A nanobody against a bacterial Roadblock/LAMTOR2 domain

An arginine stands out from one helix of the target, a bacterial Roadblock/LAMTOR2 domain-containing protein. Beyond it runs a strip of alanines and leucines, edged with charged residues and lying next to a β-sheet. Every structure and binding outcome described here comes from computation, with nothing measured.

The target sequence is: MLKHLLISNDGLMIASALPTGVDEDRVGAMSAALLSLGDRAGRELARGSIDRIMIQGEKGYVIMTSSGDEAVLTIMAKPNAKLGLIFLDIKRASEALAKLI

The starting nanobody is: QVQLVESGGGLVQAGGSLRLSCVVSGSISSYLGAGWYRQAPGKQRELVAAILSSGTPLYVDSVKGRFTISKDNAKKTVYLQMNSLKPEDTADYFCNLVLDDPDQDTVWGQGTQVTVSS

A model of the two together, with the target as the first chain:
Amino acid sequence: MLKHLLISNDGLMIASALPTGVDEDRVGAMSAALLSLGDRAGRELARGSIDRIMIQGEKGYVIMTSSGDEAVLTIMAKPNAKLGLIFLDIKRASEALAKLI
Amino acid sequence: QVQLVESGGGLVQAGGSLRLSCVVSGSISSYLGAGWYRQAPGKQRELVAAILSSGTPLYVDSVKGRFTISKDNAKKTVYLQMNSLKPEDTADYFCNLVLDDPDQDTVWGQGTQVTVSS
């Protein structure tokens, strides 16, 4: 079973703070599937191994990345978030989780 | 050098509570996160809870709702509040600290024993 951690950058959400009706296991499964498909697409389009997948919607971003071999890290951010800072925070969190898990 | 010292373990009845402390001594420039692990006799050490430097906690399913990890940067201390303890929580509990220096290994404490009687 893939471990899934939902981290809220800029104070938006952590996994335990998901909206009512959102299933953490389902979000984790969706995130893992998207990363797998994105990795395949990146290889076929000659972009190499992917760093992350980003979903940009009207109410902000969902950013997904792997943390080591064992975890999927999913981040939710506001539409006015500074993406460069978010990507730095994701990198630090991913590095920490890879050593903690 | 950085050193970790765990405390707060002991003998407690099922349903009881304990608070573990992990005091960090030495010079720390920055760190990425900390974790609490446990090891029961004959079993491998397993993650129980972690806290990222941002303060974001995470928990394994078996302790969600019962355990709370926190930190106090001023006291250089990481805590594990354990409520509703069960006999299966009996283990030696260890903390670790993940440093922001790629040339340094993670730092481990020596452990504190928790025994939960029925």
């Amino acid at each position: 079973m893939l471990k899934h951690l939902l981290i809220s950058n800029d104070g938006l959400m952590i996994a335990s703070a998901l909206p009512t009706g959102v299933d953490e296991d389902r979000v984790g499964a969706m995130s893992a599937a998207l990363l797998s498909l994105g990795d395949r697409a990146g290889r076929e389009l000659a972009r190499g191994s992917i760093d992350r997948i980003m979903i940009q919607g009207e109410k902000g971003y969902v950013i997904m990345t792997s943390s080591g071999d064992e975890a999927v890290l999913t981040i939710m951010a506001k539409p006015n978030a500074k993406l460069g800072l978010i990507f730095l925070d994701i990198k630090r969190a991913s590095e920490a989780l890879a050593k903690l898990i | 050098q950085v050193q970790l010292v765990e405390s707060g373990g002991g003998l407690v009845q099922a349903g009881g509570s304990l608070r573990l402390s992990c005091v960090v001594s030495g010079s720390i420039s920055s760190y990425l996160g900390a974790g609490w692990y446990r090891q029961a006799p004959g079993k491998q050490r397993e993650l129980v809870a972690a806290i990222l430097s941002s303060g974001t906690p995470l928990y394994v399913d078996s302790v969600k709702g019962r355990f709370t990890i926190s930190k106090d940067n001023a006291k250089k201390t990481v805590y594990l509040q354990m409520n509703s303890l069960k006999p299966e929580d009996t283990a030696d509990y260890f903390c670790n600290l993940v440093l922001d220096d790629p040339d340094q290994d993670t730092v481990w404490g020596q452990g504190t024993q928790v025994t939960v009687s029925s």

Numbering runs sequentially along each chain and follows no antibody scheme. At the start, the nanobody's L32 in CDR1 rests on target R92, E95 and A96. In CDR2, L52 covers target A93 and L97, and L58 also meets L97. In CDR3, V98 lies against target K99 and L100, while D100 pairs with target R92. The framework adds a hydrogen bond from Y37 to the target's L100 backbone and a salt bridge from K64 to target E24. All mutations are in the nanobody, and each candidate is compared with the parent sequence, the best design up to that point.

With I to V at position 28 and Q to L at position 104, the predicted bond with the target is about as strong as the parent's. Position 28 in CDR1 has no lasting contact either way. In CDR3, L104 reaches target E95 and K99, which the glutamine did not, and the binder also picks up target S16. Leucine against exposed, charged side chains may bury too little to matter, and the parent stays.

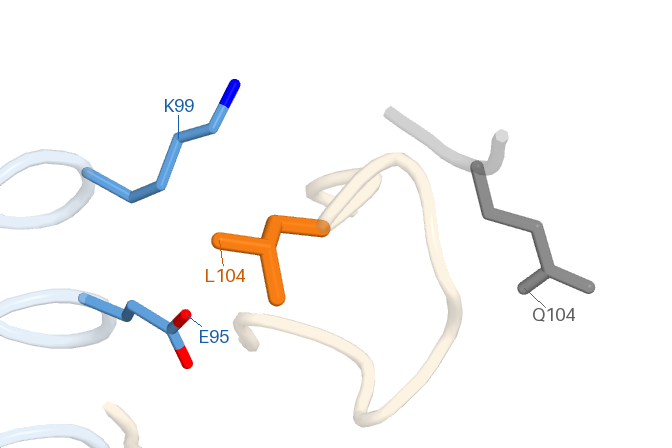
Q to L at position 104 near target E95 and K99, with the old binder laid onto the new pose, the old side chain gray, the new one orange and target residues blue. Throughout, dashed lines are the polar contacts of just the one model drawn; the description keeps to bonds found in a majority of the models.

For the candidate carrying G to Y at position 33 and L to K at position 58, predicted association is strongly disfavored. G33 in CDR1 only grazed target A96, and L58 covered target L97, but now no reliable complex emerges. Either a ring crowding the helix or a charge on its nonpolar face could be responsible.

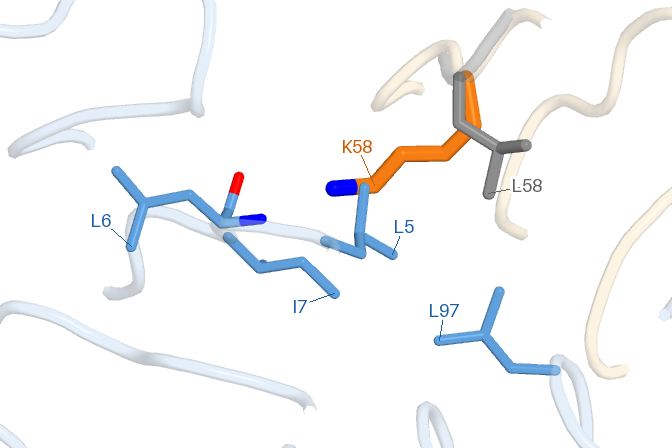
L to K at position 58, overlaid on the earlier pose, with target L5, L6, I7 and L97.

Were the binder to take on L to Y at position 52 and T to N at position 106, the predicted result would be a large loss of binding. L52 sat on target A93 and L97, while T106 in CDR3 brushed target K99. The model cannot place this candidate confidently. A hydroxyl buried in a nonpolar patch would be costly, though the two mutations cannot be separated.

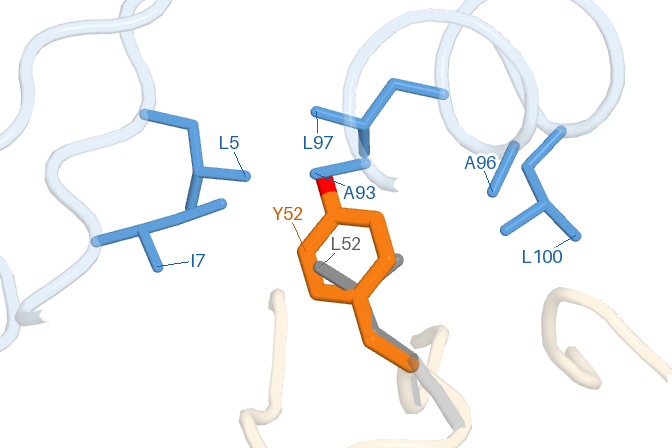
L to Y at position 52, overlaid on the earlier pose, with target A93, A96, L97 and L100.

With G to L at position 33, predicted affinity sinks far below the parent's. Glycine's faint contact with target A96 gives way to an uncertain placement of the whole binder. Since tyrosine here also accompanied a large loss, I infer that there is little room for a bulky side chain.

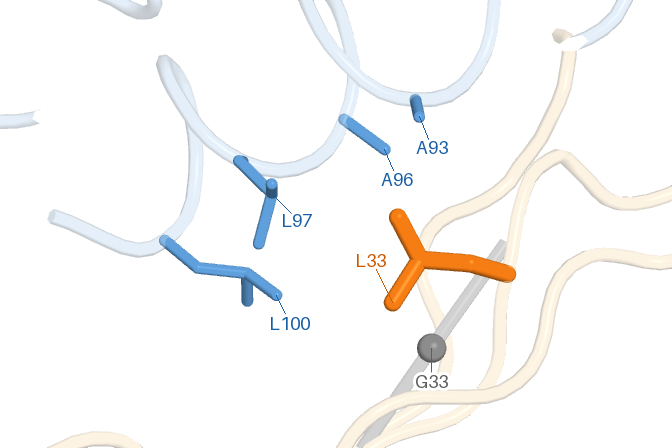
G to L at position 33, with target A93, A96, L97 and L100.

With V to W at position 98, modelled engagement with the target fades sharply. Valine fitted against target K99 and L100, whereas tryptophan yields no dependable arrangement. The indole is probably too large for this spot at the end of the helix.

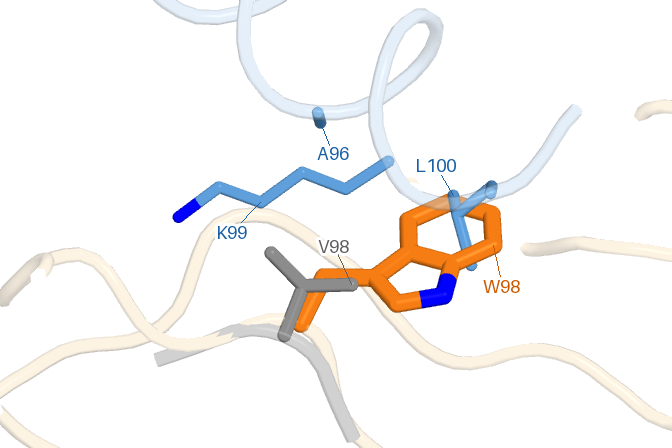
V to W at position 98, overlaid on the earlier pose, with target A96, K99 and L100.

In the candidate with S to D at position 53 and N to T at position 96, the computed bond is about as strong as before. In CDR2, aspartate turns a glancing contact with target R92 into a salt bridge. T96 in CDR3 skims target L100 as the asparagine did, and binder Y37 now leans on that leucine. An exposed ion pair may barely repay the water it displaces, and neither mutation is kept.

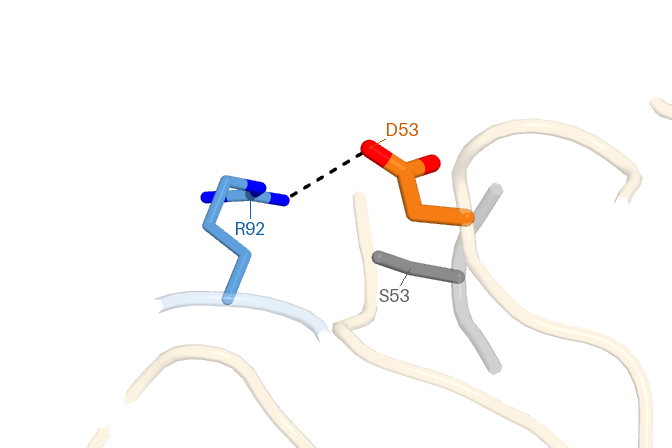
S to D at position 53, with target R92.

For the binder carrying L to M at position 52, predicted association is disfavored relative to the parent. Leucine covered target A93 and L97, but with methionine the docking becomes uncertain. Both are hydrophobic, so shape may matter here, with a flexible chain offering less support.

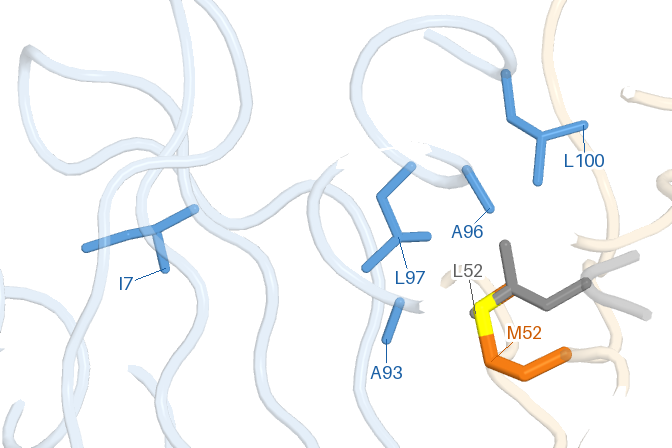
L to M at position 52, with target I7, A93, A96, L97 and L100.

Were the binder to take on Y to Q at position 59, the predicted result would be an improvement in binding. This CDR2 tyrosine had no stable partner. Q59 forms a main-chain hydrogen bond with the backbone of target S16, and binder L58 gains target A15. Because the bond uses no side-chain atoms, the mutation probably helps by letting this segment settle differently. This candidate becomes the parent sequence.

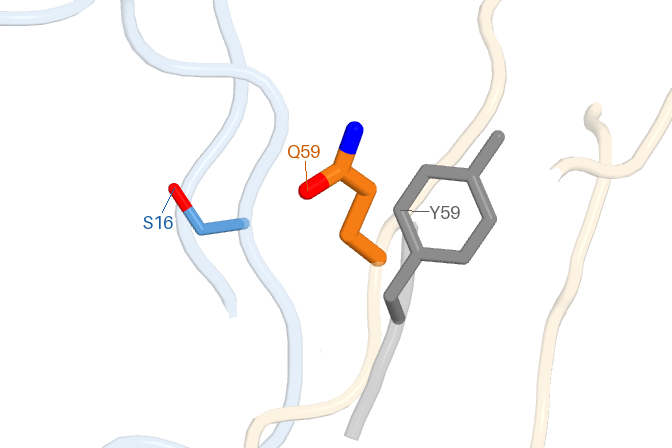
Y to Q at position 59 near target S16, with the old binder laid onto the new pose.

With L to W at position 58, computed affinity drops below that of the new parent. Leucine touched target A15, A17 and L97. Tryptophan keeps A15 and L97 and adds H4 and L100, but binder L52 loses target H4 and the backbone bond to target S16 disappears. With these neighbours, the ring seems to make room at their expense.

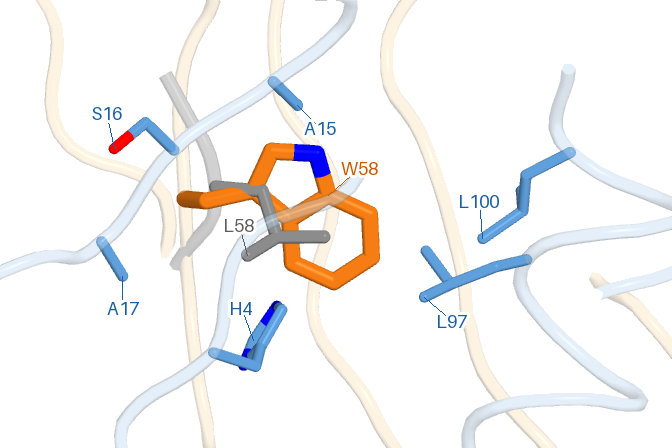
L to W at position 58, with target H4, A15, S16, A17, L97 and L100.

With T to W at position 56 and L to W at position 58, predicted engagement fades. In CDR2, position 56 trades target H4 for I7, and position 58 leaves its former partners for target L5. Binder L52 comes off target H4 and L97, and the bond to target S16 goes too. The rings reach the sheet, apparently at the cost of the loop's hold on the helix.

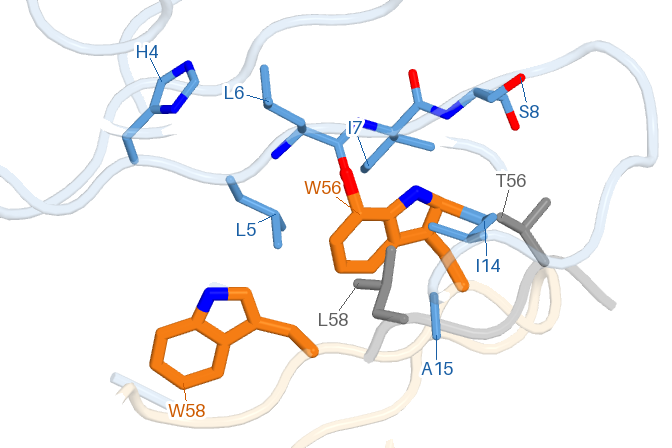
T to W at position 56 and L to W at position 58, with target H4, L5, I7 and A15.

In the candidate with S to Q at position 30 and L to Q at position 32, the modelled bond is weaker than the parent's. Position 30 loses its slight touch on target R92, and Q32 keeps only A96 of leucine's partners. Binder L52 and T56 also leave target H4. A new salt bridge from binder D105 to target K99 does not compensate, which suggests that nonpolar cover on the helix is worth more.

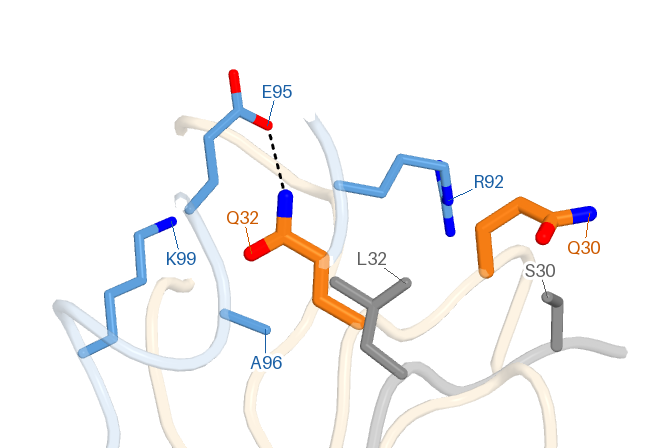
S to Q at position 30 and L to Q at position 32, with target R92, E95, A96 and K99.

For the binder carrying L to F at position 52 and T to W at position 56, predicted association is favored over the parent. F52 gives up target H4 and spreads across A93, A96 and L97. Where threonine met only target H4, W56 also reaches L2, I75, D89, I90 and A93, spanning sheet and helix. Binder S54 gains target D89 and binder K64 bonds to target S16, although L58 leaves target L97. The rings appear to fill a largely nonpolar groove together, and both are carried forward.

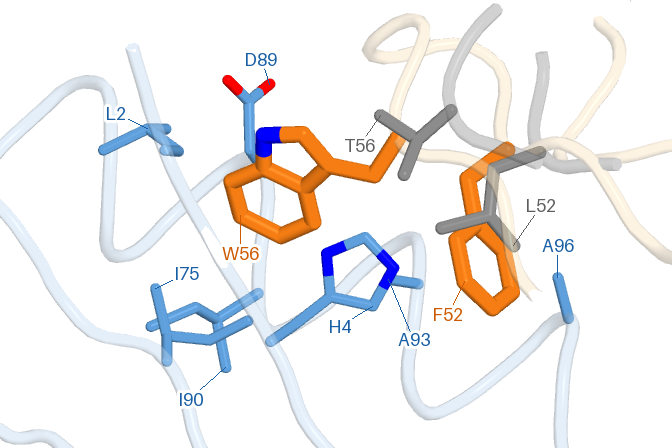
L to F at position 52 and T to W at position 56, with target L2, H4, I75, D89, I90, A93 and A96.

Were the binder to take on W to E at position 56, a loss of binding would be expected. Glutamate retains only target H4, and the new contacts from binder S54 and K64 vanish. This isolates the tryptophan's value in this parent. A carboxylate is probably a poor match for target I75 and I90, especially beside the acidic D89.

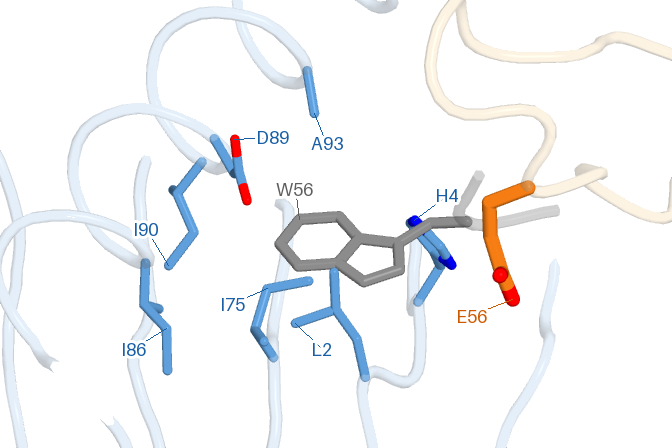
W to E at position 56, with target H4, I75, I86, D89, I90 and A93.

With F to I at position 52 and P to R at position 57, predicted affinity falls below the parent's. Isoleucine holds target A93 and L97 but misses A96, while R57 preserves proline's backbone hydrogen bond to target H4. The binder regains target L97 through L58 and pairs D105 with target K99, yet loses both bonds to target S16 and L32's contact with target R92. Thinner packing or a looser loop could explain the decline.

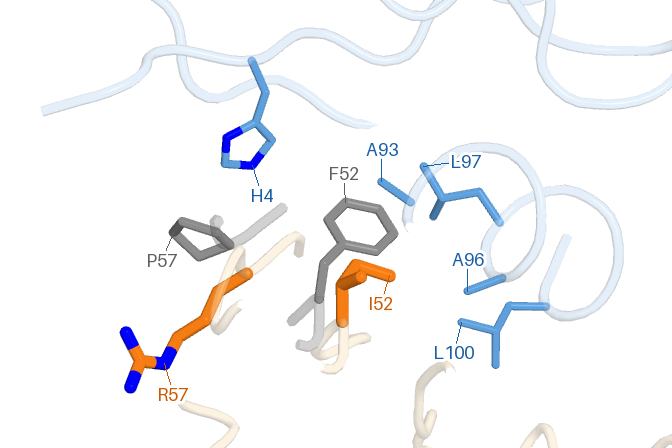
F to I at position 52 and P to R at position 57, with target H4, A93, A96 and L97.

With A to L at position 50 and L to W at position 58, modelled engagement intensifies. A50 in CDR2 hardly reached target L100, whereas leucine sits against both L5 and L100. W58 moves from target A15 and S16 to L5. Binder F52 and W56 gain target I7, and W56 hydrogen-bonds to target N9, while the S16 bonds and binder Y37's packing on target L100 are lost. W58 featured in earlier losses, so its fit probably depends on its neighbours, perhaps L50 and F52. Both mutations enter the parent sequence.

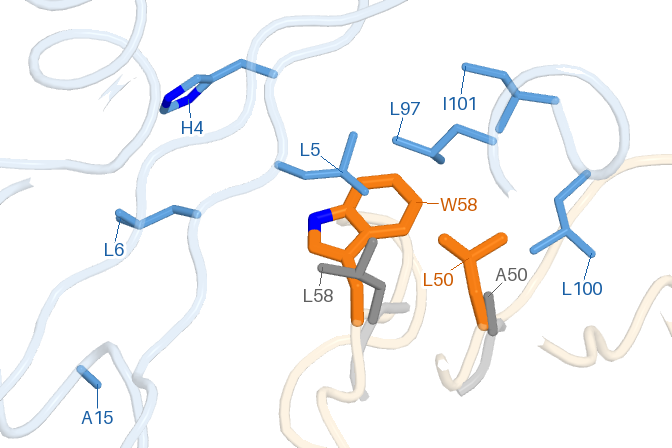
A to L at position 50 and L to W at position 58, with target H4, L5, A15, L97 and L100.

In the candidate with S to Y at position 54 and N to V at position 96, the predicted bond is much weaker. S54 lay against target D89 and N96 just reached target L100, but no trustworthy complex now forms. Crowding at the tip of CDR2 is plausible, although the valine may share the blame.

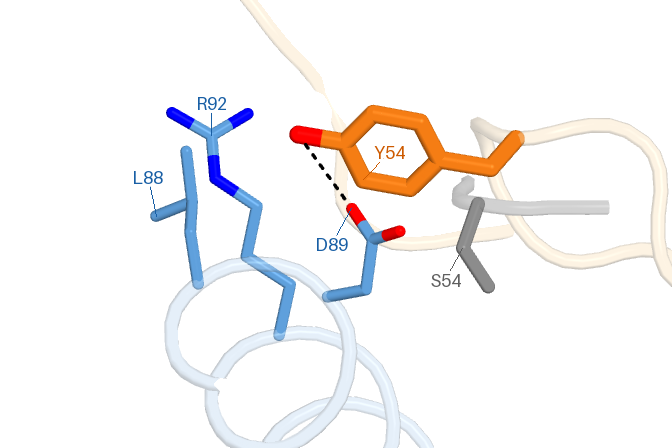
S to Y at position 54, with target L88, D89 and R92.

For the binder carrying I to V at position 28 and Y to F at position 31, computed association is on par with the parent. Neither CDR1 position holds the target before or after, so these conservative mutations presumably go unnoticed, and the parent stands.

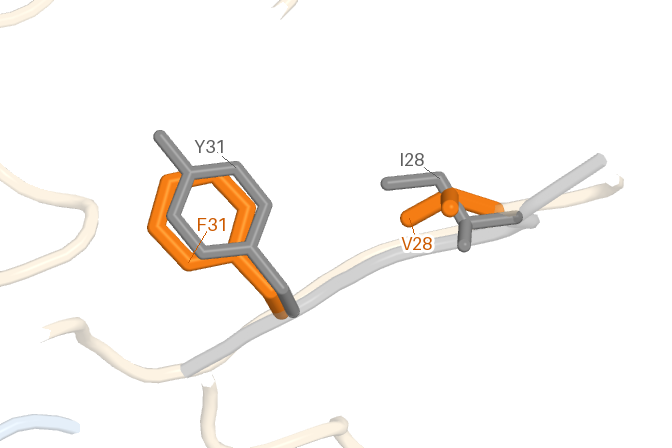
I to V at position 28 and Y to F at position 31, with no target residue close enough to draw.

Were the binder to take on I to V at position 28 and P to R at position 102, the predicted result would be a severe loss of binding. I28 had no regular partner and P102 in CDR3 only grazed target K99, yet the binder's placement becomes unreliable. V28 appeared in neutral candidates, so suspicion falls on the arginine, which could repel that lysine or relax the loop.

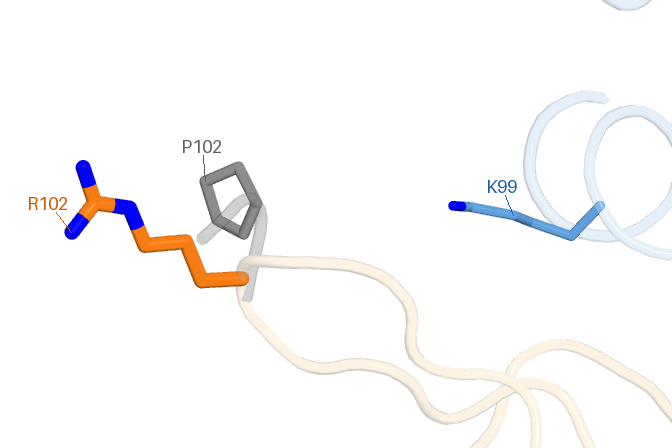
P to R at position 102, with target K99.

With Q to G at position 59, predicted affinity stays roughly level. Neither residue keeps a contact with the target. The backbone bond to target S16 is already gone in this parent, so glutamine seems dispensable here, though it is retained.

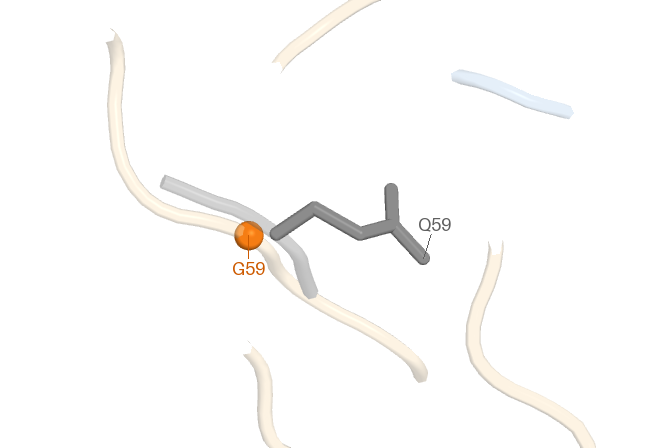
Q to G at position 59, with no target residue close enough to draw.

The best design overall carries A to L at position 50, L to F at 52, T to W at 56, L to W at 58 and Y to Q at 59. It is predicted to bind far better than the starting nanobody, with moderate confidence in the modelled interface.

Its sequence is: QVQLVESGGGLVQAGGSLRLSCVVSGSISSYLGAGWYRQAPGKQRELVALIFSSGWPWQVDSVKGRFTISKDNAKKTVYLQMNSLKPEDTADYFCNLVLDDPDQDTVWGQGTQVTVSS

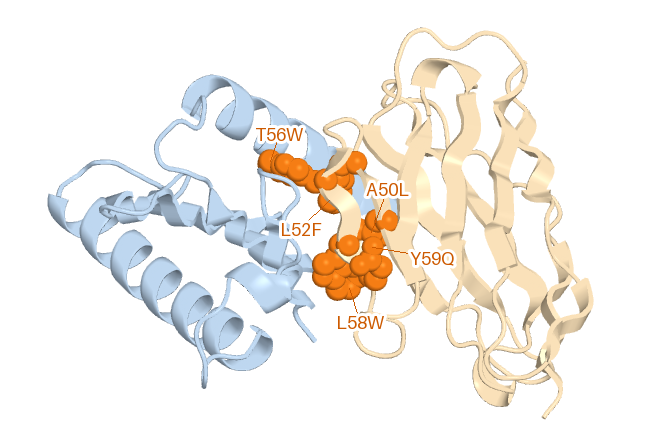
The whole final complex, with the target pale blue, the binder pale orange and side chains that differ from the start as orange spheres.

Against this target, the predictions favor a hydrophobic CDR2 that bridges helix and sheet. They favor phenylalanine at 52 over target L5, I7, A93, A96 and L97, and tryptophan at 56 among target I7, I75, I86 and I90, with a hydrogen bond to N9. Leucine at 50 and tryptophan at 58 meet target L5, but are supported only as a pair in this setting. Along the helix, the favored binder keeps nonpolar L32, compact V98, small residues at 33 and 54, and P102, with Y37 bonding to the target's L100 backbone and K64 pairing with target E24.

The predictions argue against bulk at 33 or 98, methionine at 52 and glutamate at 56, and less directly against glutamine at 32, tyrosine at 52 or 54, lysine at 58 and arginine at 102. Added salt bridges to target R92 or K99 never accompany a predicted gain, and even the best design leaves binder D61 near target E24 and D25, and binder D100 near target E95. What the models reward most is closely fitted nonpolar packing between the target's helix and sheet.